# Fitting a minibinder to a phasin domain

A surface built from helices poses a chemical puzzle. Oily side chains of many sizes lie among polar groups, and a partner has to cover the former without depriving the latter of hydrogen bonds. Here that surface belongs to a phasin domain-containing protein from Alphaproteobacteria, and the partner is a 64-residue minibinder with two helices joined by a loop. All structures and outcomes are computed, and none is confirmed by experiment.

Target sequence: MADPIYQVPNEVRDFAEKSVEQARKAFEGFAGAAHKALHSSSDLPLVPSEAKDMGAKAFSYAEANVNAAFDLAQKLVHAKDPQEVFQLQSEFVKTQLNSIQEQTKELGAAFQRVTTKKT

Starting binder: NSEKEMVRRIFELLEDAIDVNMELYLEVAANDEGARELVEIAIDIQEDPQEALEEIQEEIEEEI

Predicted structure:
Amino acid sequence: MADPIYQVPNEVRDFAEKSVEQARKAFEGFAGAAHKALHSSSDLPLVPSEAKDMGAKAFSYAEANVNAAFDLAQKLVHAKDPQEVFQLQSEFVKTQLNSIQEQTKELGAAFQRVTTKKT
Amino acid sequence: NSEKEMVRRIFELLEDAIDVNMELYLEVAANDEGARELVEIAIDIQEDPQEALEEIQEEIEEEI
């Protein structure tokens, strides 16, 4: 049975695309406010620069991952059949697995620098 | 109506994609103890936008 998203007029697709972009802009507002709050906390004299860098990396990676989800949603708005949806979702998972493996590697290295005592 | 149905379905798929990101972090973190604490922070940051999306979806549906 066809999902309703496959047989809709272009006007309905346009509305959904605008709704996705509206949500992305709301998220960007959230991310901006959260980023500002993180910077205020990290300006305390007790926070070493390595910990600031680590927090900024984690936040930047999370922001990029959410934006990738919005990019997928934008593509799904135009999907014409279930096979296209499956292909888009499969590509997303493969891309995100590779990206998150890189992110975790970078976060682990940053964490080790923060927790390692100087000799 | 068709607009509400389309928005509801697309936002469901968007929320699923955000869940995939979090699931992938948990899977990768199980194999990399050095990043465990930072992976938890990254997951927490992503949970706030997910809650906001539900609120935005409700507002859009009310306008239609």

Each round mutates the working design, meaning the best binder so far, and is judged against it. Mutations always refer to binder residues.

## The first helix

Q: Does Val7Met + Asn21Asp + Val28Ala weaken or strengthen binding to the target?

A: It weakens predicted binding, so the starting design stays. Before the change, Val7 rests on target Phe15 and Ser19, Asn21 hydrogen-bonds to target Gln96 and the Asn65 backbone, and Val28 meets target Ile100, Gln101 and Thr104. The variant cannot be placed reliably. An aspartate side chain cannot donate hydrogen bonds as asparagine does, which may matter, but any of the three mutations could be responsible.

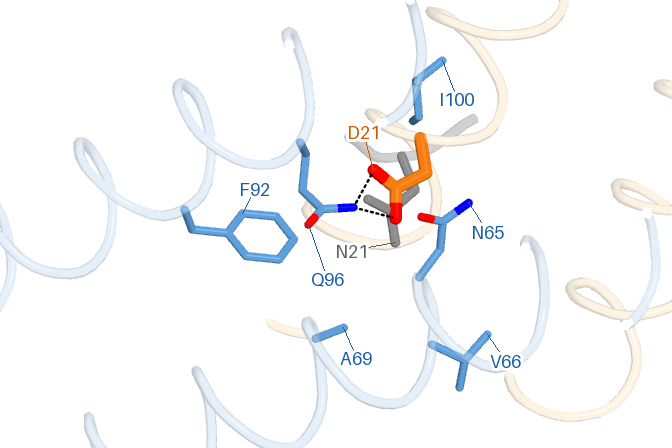
Asn21Asp near target Asn65, Phe92 and Gln96, with the old side chain gray, the new one orange and target residues blue. Dashes in these pictures mark polar contacts in a single prediction; the description keeps to bonds found in a majority of the models.

Q: How would Glu3Ile change the interaction with the target?

A: It likely wouldn't change the modelled interaction, and it is not kept. Glu3 lies against target Phe15, and isoleucine reaches target Val12 as well. The added nonpolar contact brings no evident benefit.

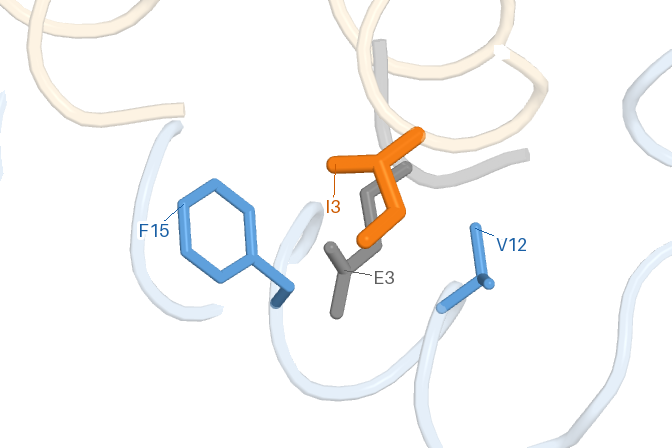
Glu3Ile beside target Val12 and Phe15.

Q: Would the Phe11Ile variant be a stronger or a weaker candidate for binding the target?

A: Much weaker, the prediction suggests, so Phe11 stays. Its ring covers target Ser19 and Val20, whereas the variant has no dependable bound arrangement. Both side chains are hydrophobic, so the ring's reach or flat shape probably matters.

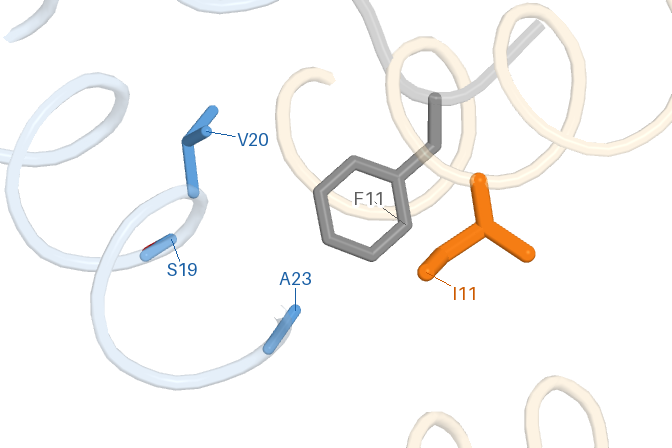
Phe11Ile with target Ser19, Val20 and Ala23.

Q: Weaker or stronger: the binder with Val7Ala?

A: Weaker, as computed, and Val7 remains. Valine touches target Phe15 and Ser19, while with alanine the binder's placement becomes uncertain. A lone methyl group may be too small to fill that space.

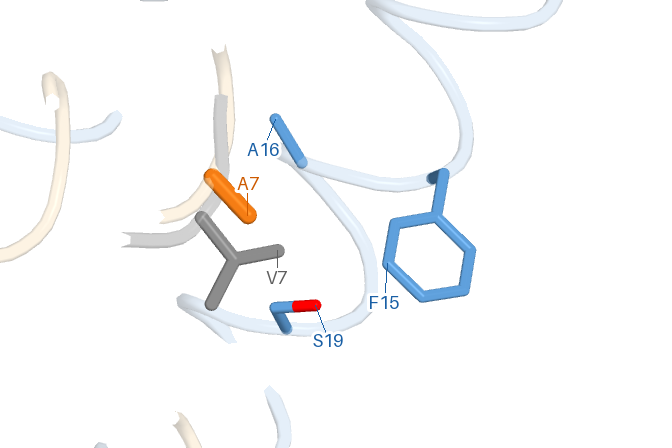
Val7Ala next to target Phe15, Ala16 and Ser19.

## Across both helices

Q: Does Ile56Thr weaken or strengthen binding to the target?

A: It strengthens predicted binding and joins the working design. In the second helix, Ile56 touches target Ala23, and threonine keeps that contact while adding target Gln22. A smaller, hydroxyl-bearing side chain may suit this partly polar spot. Other new contacts could contribute: binder Asp48, Pro49 and Glu51 now meet target Phe27, Val66 and Phe30, respectively.

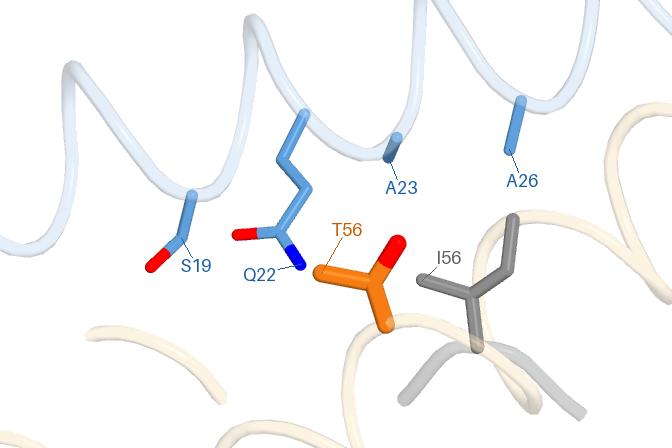
Ile56Thr among target Ser19, Gln22, Ala23 and Ala26.

Q: How would Met6Ile change the interaction with the target?

A: It is predicted to weaken it greatly, and is dropped. Met6, in the first helix, nestles among target Ile5, Val8, Val12, Ala16 and Val77. No convincing complex emerges with isoleucine, whose shorter, branched side chain probably cannot follow flexible methionine into this cluster.

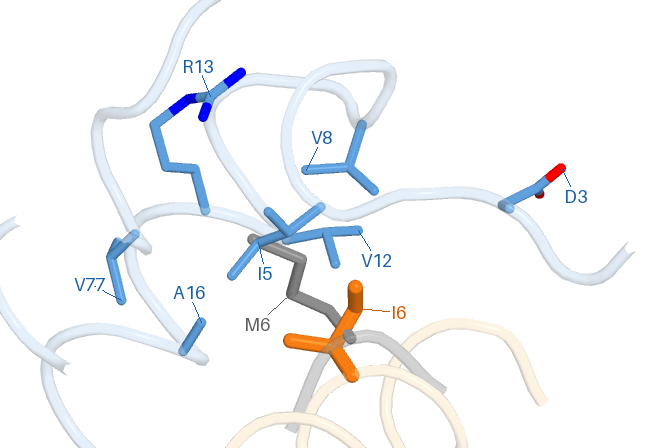
Met6Ile amid target Ile5, Val8, Val12, Ala16 and Val77.

Q: Would Val7Phe + Glu37Lys + Leu38Ile make a stronger or a weaker candidate?

A: A far weaker one in the prediction, so none is retained. Beforehand, Val7 contacts target Phe15, Ala16 and Ser19, Leu38 contacts target Leu107, and Glu37 has no consistent partner. The variant's position is unresolved. Phenylalanine may crowd the valine site, but that cannot be separated from the charge reversal or the altered branching.

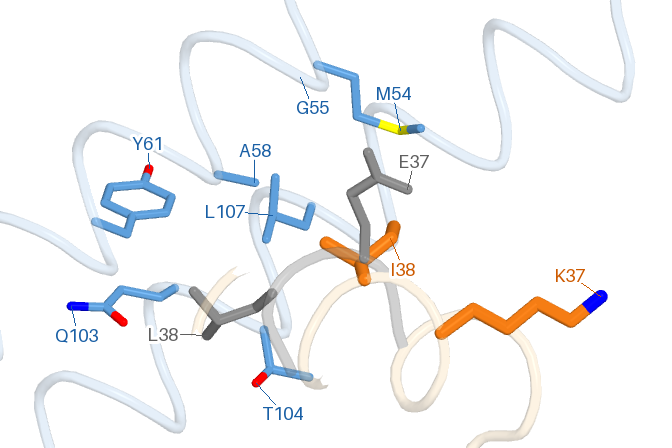
Leu38Ile and Glu37Lys, laid onto the earlier design's pose, near target Met54, Ala58 and Leu107.

Q: Weaker or stronger: the binder with Val28Gln?

A: Neither; predicted binding is about the same, and Val28 stays. Late in the first helix, glutamine keeps valine's contacts with target Gln101 and Thr104 but loses Ile100, while binder Val20 gains target Val93. The polar neighbours may explain why an amide is tolerated.

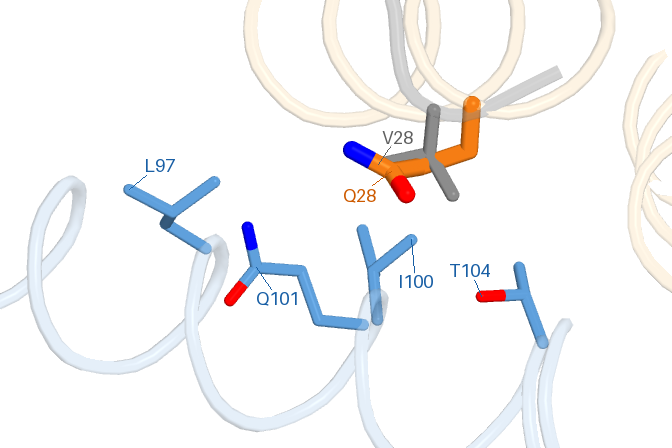
Val28Gln facing target Ile100, Gln101 and Thr104.

Q: Does Ile41Asp weaken or strengthen binding to the target?

A: It weakens modelled binding and is set aside. Ile41, in the second helix, only grazes target Ala58, and aspartate finds no lasting contact. Gains elsewhere, including binder Ile64 on target Phe15, do not compensate. Placing a charge beside nonpolar surface may be costly, and aspartate is also a poor helix former.

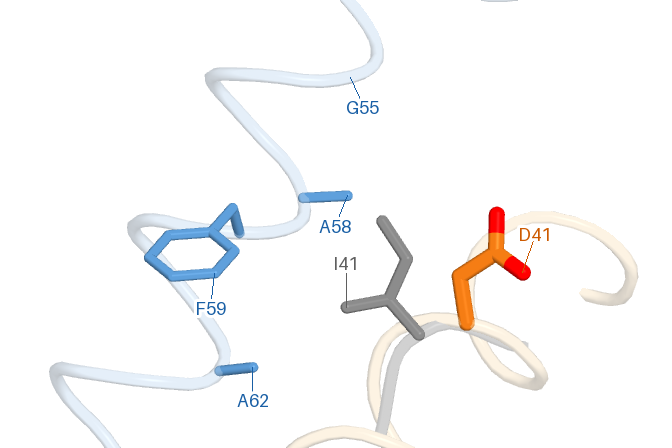
Ile41Asp near target Ala58, Phe59 and Ala62.

Q: How would Glu51Asp + Leu53Asn change the interaction?

A: It is expected to weaken it, so neither is kept. The shorter Asp51 loses glutamate's contact with target Phe30. Leu53 merely brushes target Ala23, and Asn53 is similarly tenuous against Ala23 and Phe70. Distant contacts shift too, with binder Met6 leaving target Val77 and binder Leu38 gaining target Phe111. Either mutation could account for the decline.

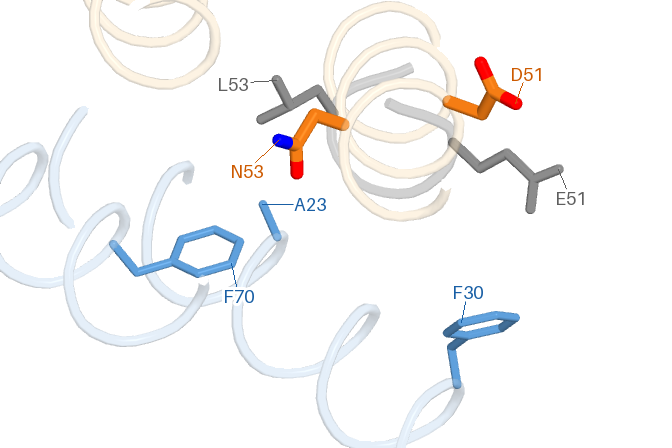
Leu53Asn and Glu51Asp with target Ala23, Phe30 and Phe70.

Q: Would the Glu3Val + Ile10Phe variant be a stronger or a weaker candidate?

A: Much weaker, by prediction, and it is discarded. In the working design Glu3 touches target Val12 and Phe15, and Ile10 sits against target Leu76 and Val77. The variant yields no trustworthy geometry. Since position 3 tolerates isoleucine in an earlier round, crowding by Phe10 is the likelier cause, though it is not tested alone.

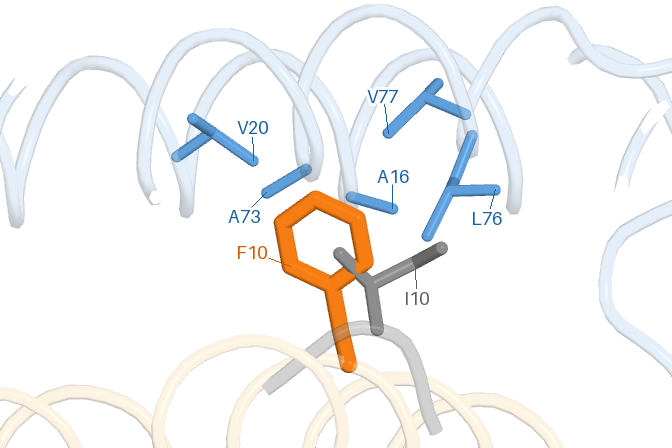
Ile10Phe beside target Ala73, Leu76 and Val77.

## The loop and its flanking helices

Q: Weaker or stronger: the binder with Tyr25Leu?

A: Stronger, as modelled, and Leu25 enters the working design. Tyr25 hydrogen-bonds to target Asn65 and leans on Ile100, while leucine keeps only the Ile100 contact. Binder Glu33 and Leu38 gain target Phe111 and Ala58, respectively. The smaller side chain may let this region settle more snugly, outweighing the lost hydrogen bond.

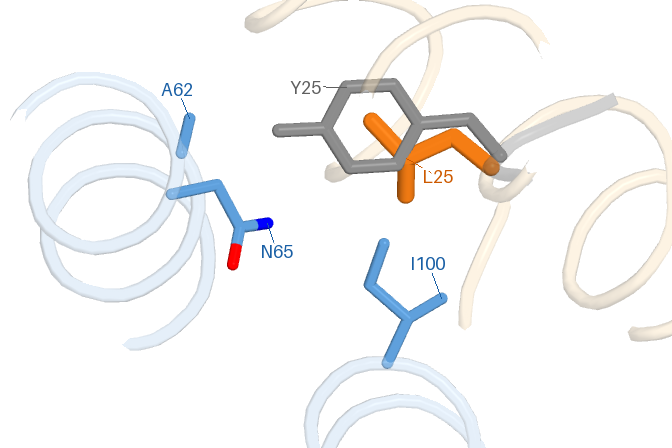
Tyr25Leu among target Ala62, Asn65 and Ile100.

Q: Does Glu3Lys + Val28Gln weaken or strengthen binding?

A: It weakens computed binding, and the pair is dropped. Lys3 keeps target Val12 and Phe15 and adds a salt bridge to target Glu11. Gln28 holds target Ile100 but trades Gln101 for Thr104. These contacts do not explain the decline, and a new salt bridge is evidently no guarantee of improvement.

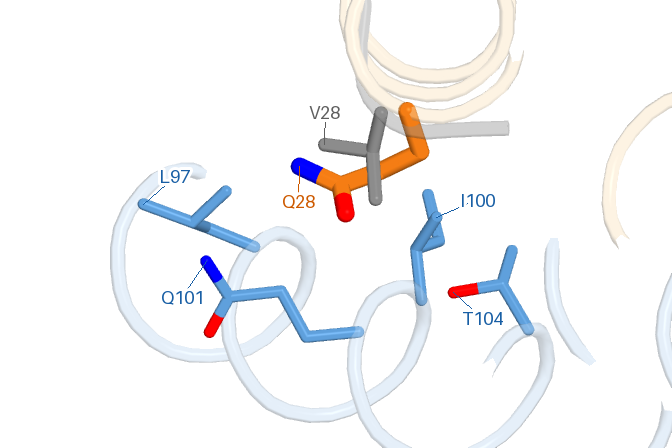
Val28Gln with target Leu97, Ile100, Gln101 and Thr104.

Q: How would Ala35Ile change the interaction with the target?

A: It would weaken the predicted interaction sharply, so it is not adopted here. In the loop, Ala35 touches target Thr104, and isoleucine extends to Leu107 as well. However, binder Asp32, Glu33 and Leu38 lose target Thr104, Phe111 and Tyr61, respectively. The added bulk may displace its neighbours in this version of the binder.

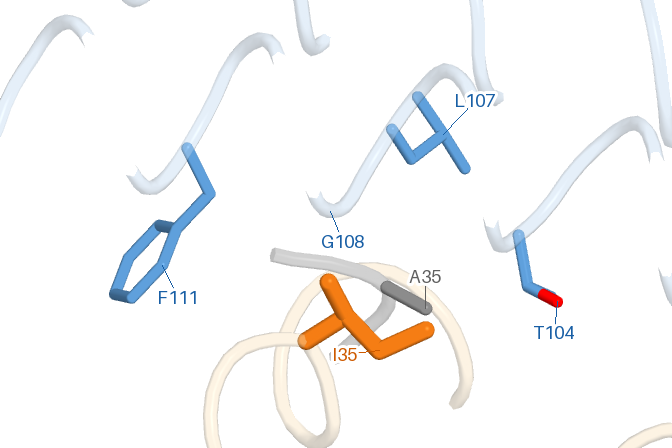
Ala35Ile near target Thr104, Leu107 and Phe111.

Q: Would Asp32Glu + Ile41Val make a stronger or a weaker candidate?

A: A far weaker one, as computed, leaving the working design unchanged. Local partners persist: target Thr104 for position 32, and target Ala58 and Phe59 for position 41. Farther away, binder Arg9 loses its salt bridge to target Asp3, binder Glu5 approaches that same negative charge, and binder Asp48 leaves target Phe27. These conservative mutations may shift the whole binder, though neither can be singled out.

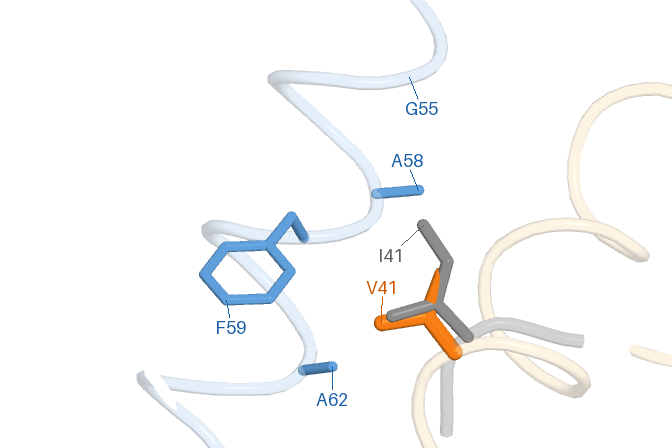
Ile41Val against target Ala58, Phe59 and Ala62.

Q: Weaker or stronger: the binder with Val28Gln + Ala35Ile + Pro49Ala?

A: Stronger in the prediction, and all three carry forward. Gln28 keeps target Gln101 and exchanges Ile100 for Thr104, Ile35 adds target Leu107 to Thr104, and Ala49 retains proline's contacts with target Phe27 and Val66. The losses seen with Ala35Ile alone recur, but binder Phe11 gains target Ala23, binder Leu38 gains target Met54, and binder Gln46 hydrogen-bonds to the backbone of target Ala62.

Because Ala35Ile alone fares so poorly, its effect seems to depend on its companions. Replacing proline may relax the second helix enough to accommodate it, but Pro49Ala is never isolated.

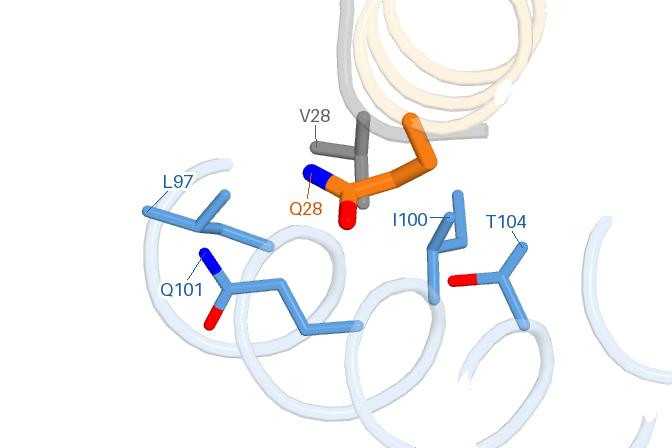
Val28Gln alongside target Ile100, Gln101 and Thr104.

## The target's N-terminal region

Q: Does Arg9Phe + Ala52Ile weaken or strengthen binding to the target?

A: It strengthens predicted binding, and both are kept. Phe9 gives up arginine's salt bridge to target Asp3, keeps Ile5 and adds Tyr6. Ile52 meets the same target residues as alanine (Ala26, Phe27 and Phe30) with a larger side chain. Binder Ser2 also gains target Val12, while binder Val7 loses target Ser19. Fuller nonpolar burial at either mutated site could explain the improvement.

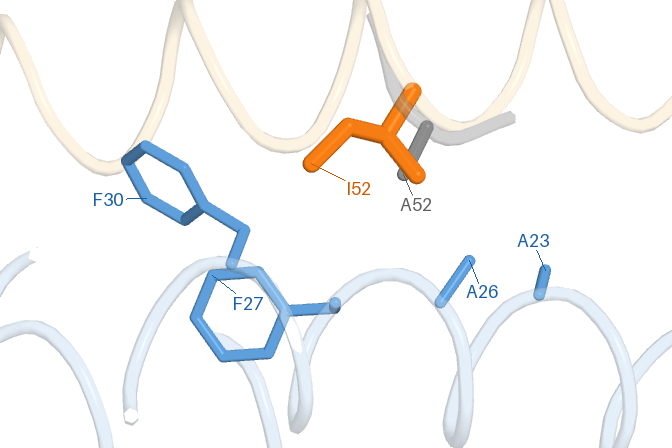
Ala52Ile among target Ala26, Phe27 and Phe30.

## The whole interface

The best design overall carries Arg9Phe + Tyr25Leu + Val28Gln + Ala35Ile + Pro49Ala + Ala52Ile + Ile56Thr, and its predicted binding is far better than that of the starting binder.

Final binder: NSEKEMVRFIFELLEDAIDVNMELLLEQAANDEGIRELVEIAIDIQEDAQEILEETQEEIEEEI

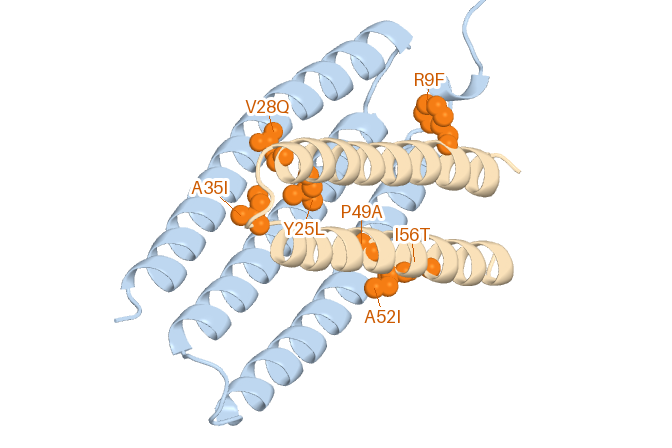
The final complex, with the target pale blue, the binder pale orange and side chains that differ from the start as orange spheres.

The predictions favor a long, closely fitted hydrophobic face spanning both binder helices. On the first, single mutations support flexible Met6 among target Ile5, Val12 and Val77, valine over alanine at position 7 against target Phe15, and aromatic Phe11 over target Ser19 and Val20. Binder Ile10, Leu14 and Leu24 extend this face, and leucine is preferred to tyrosine at position 25. On the second helix, nonpolar Leu38, Ile45 and Ile52 cover target surface that includes Ala58, Phe59, Phe27 and Phe30.

Polar side chains fit where the target offers polar partners: binder Asn21 by target Asn65 and Gln96, binder Gln28 by target Thr104, and binder Thr56 by target Gln22. Binder Phe9 and Ile52 are supported only as a pair, and Gln28, Ile35 and Ala49 are favored only as a group.

The predictions disfavor swapping binder Met6 or Phe11 for isoleucine, shrinking Val7, putting aspartate at position 41, and introducing Ile35 alone. Aromatic rings at positions 7 and 10 also look risky, although that evidence comes from combined mutations. Above all, they favor side chains whose shape suits their site without unsettling the rest of the interface.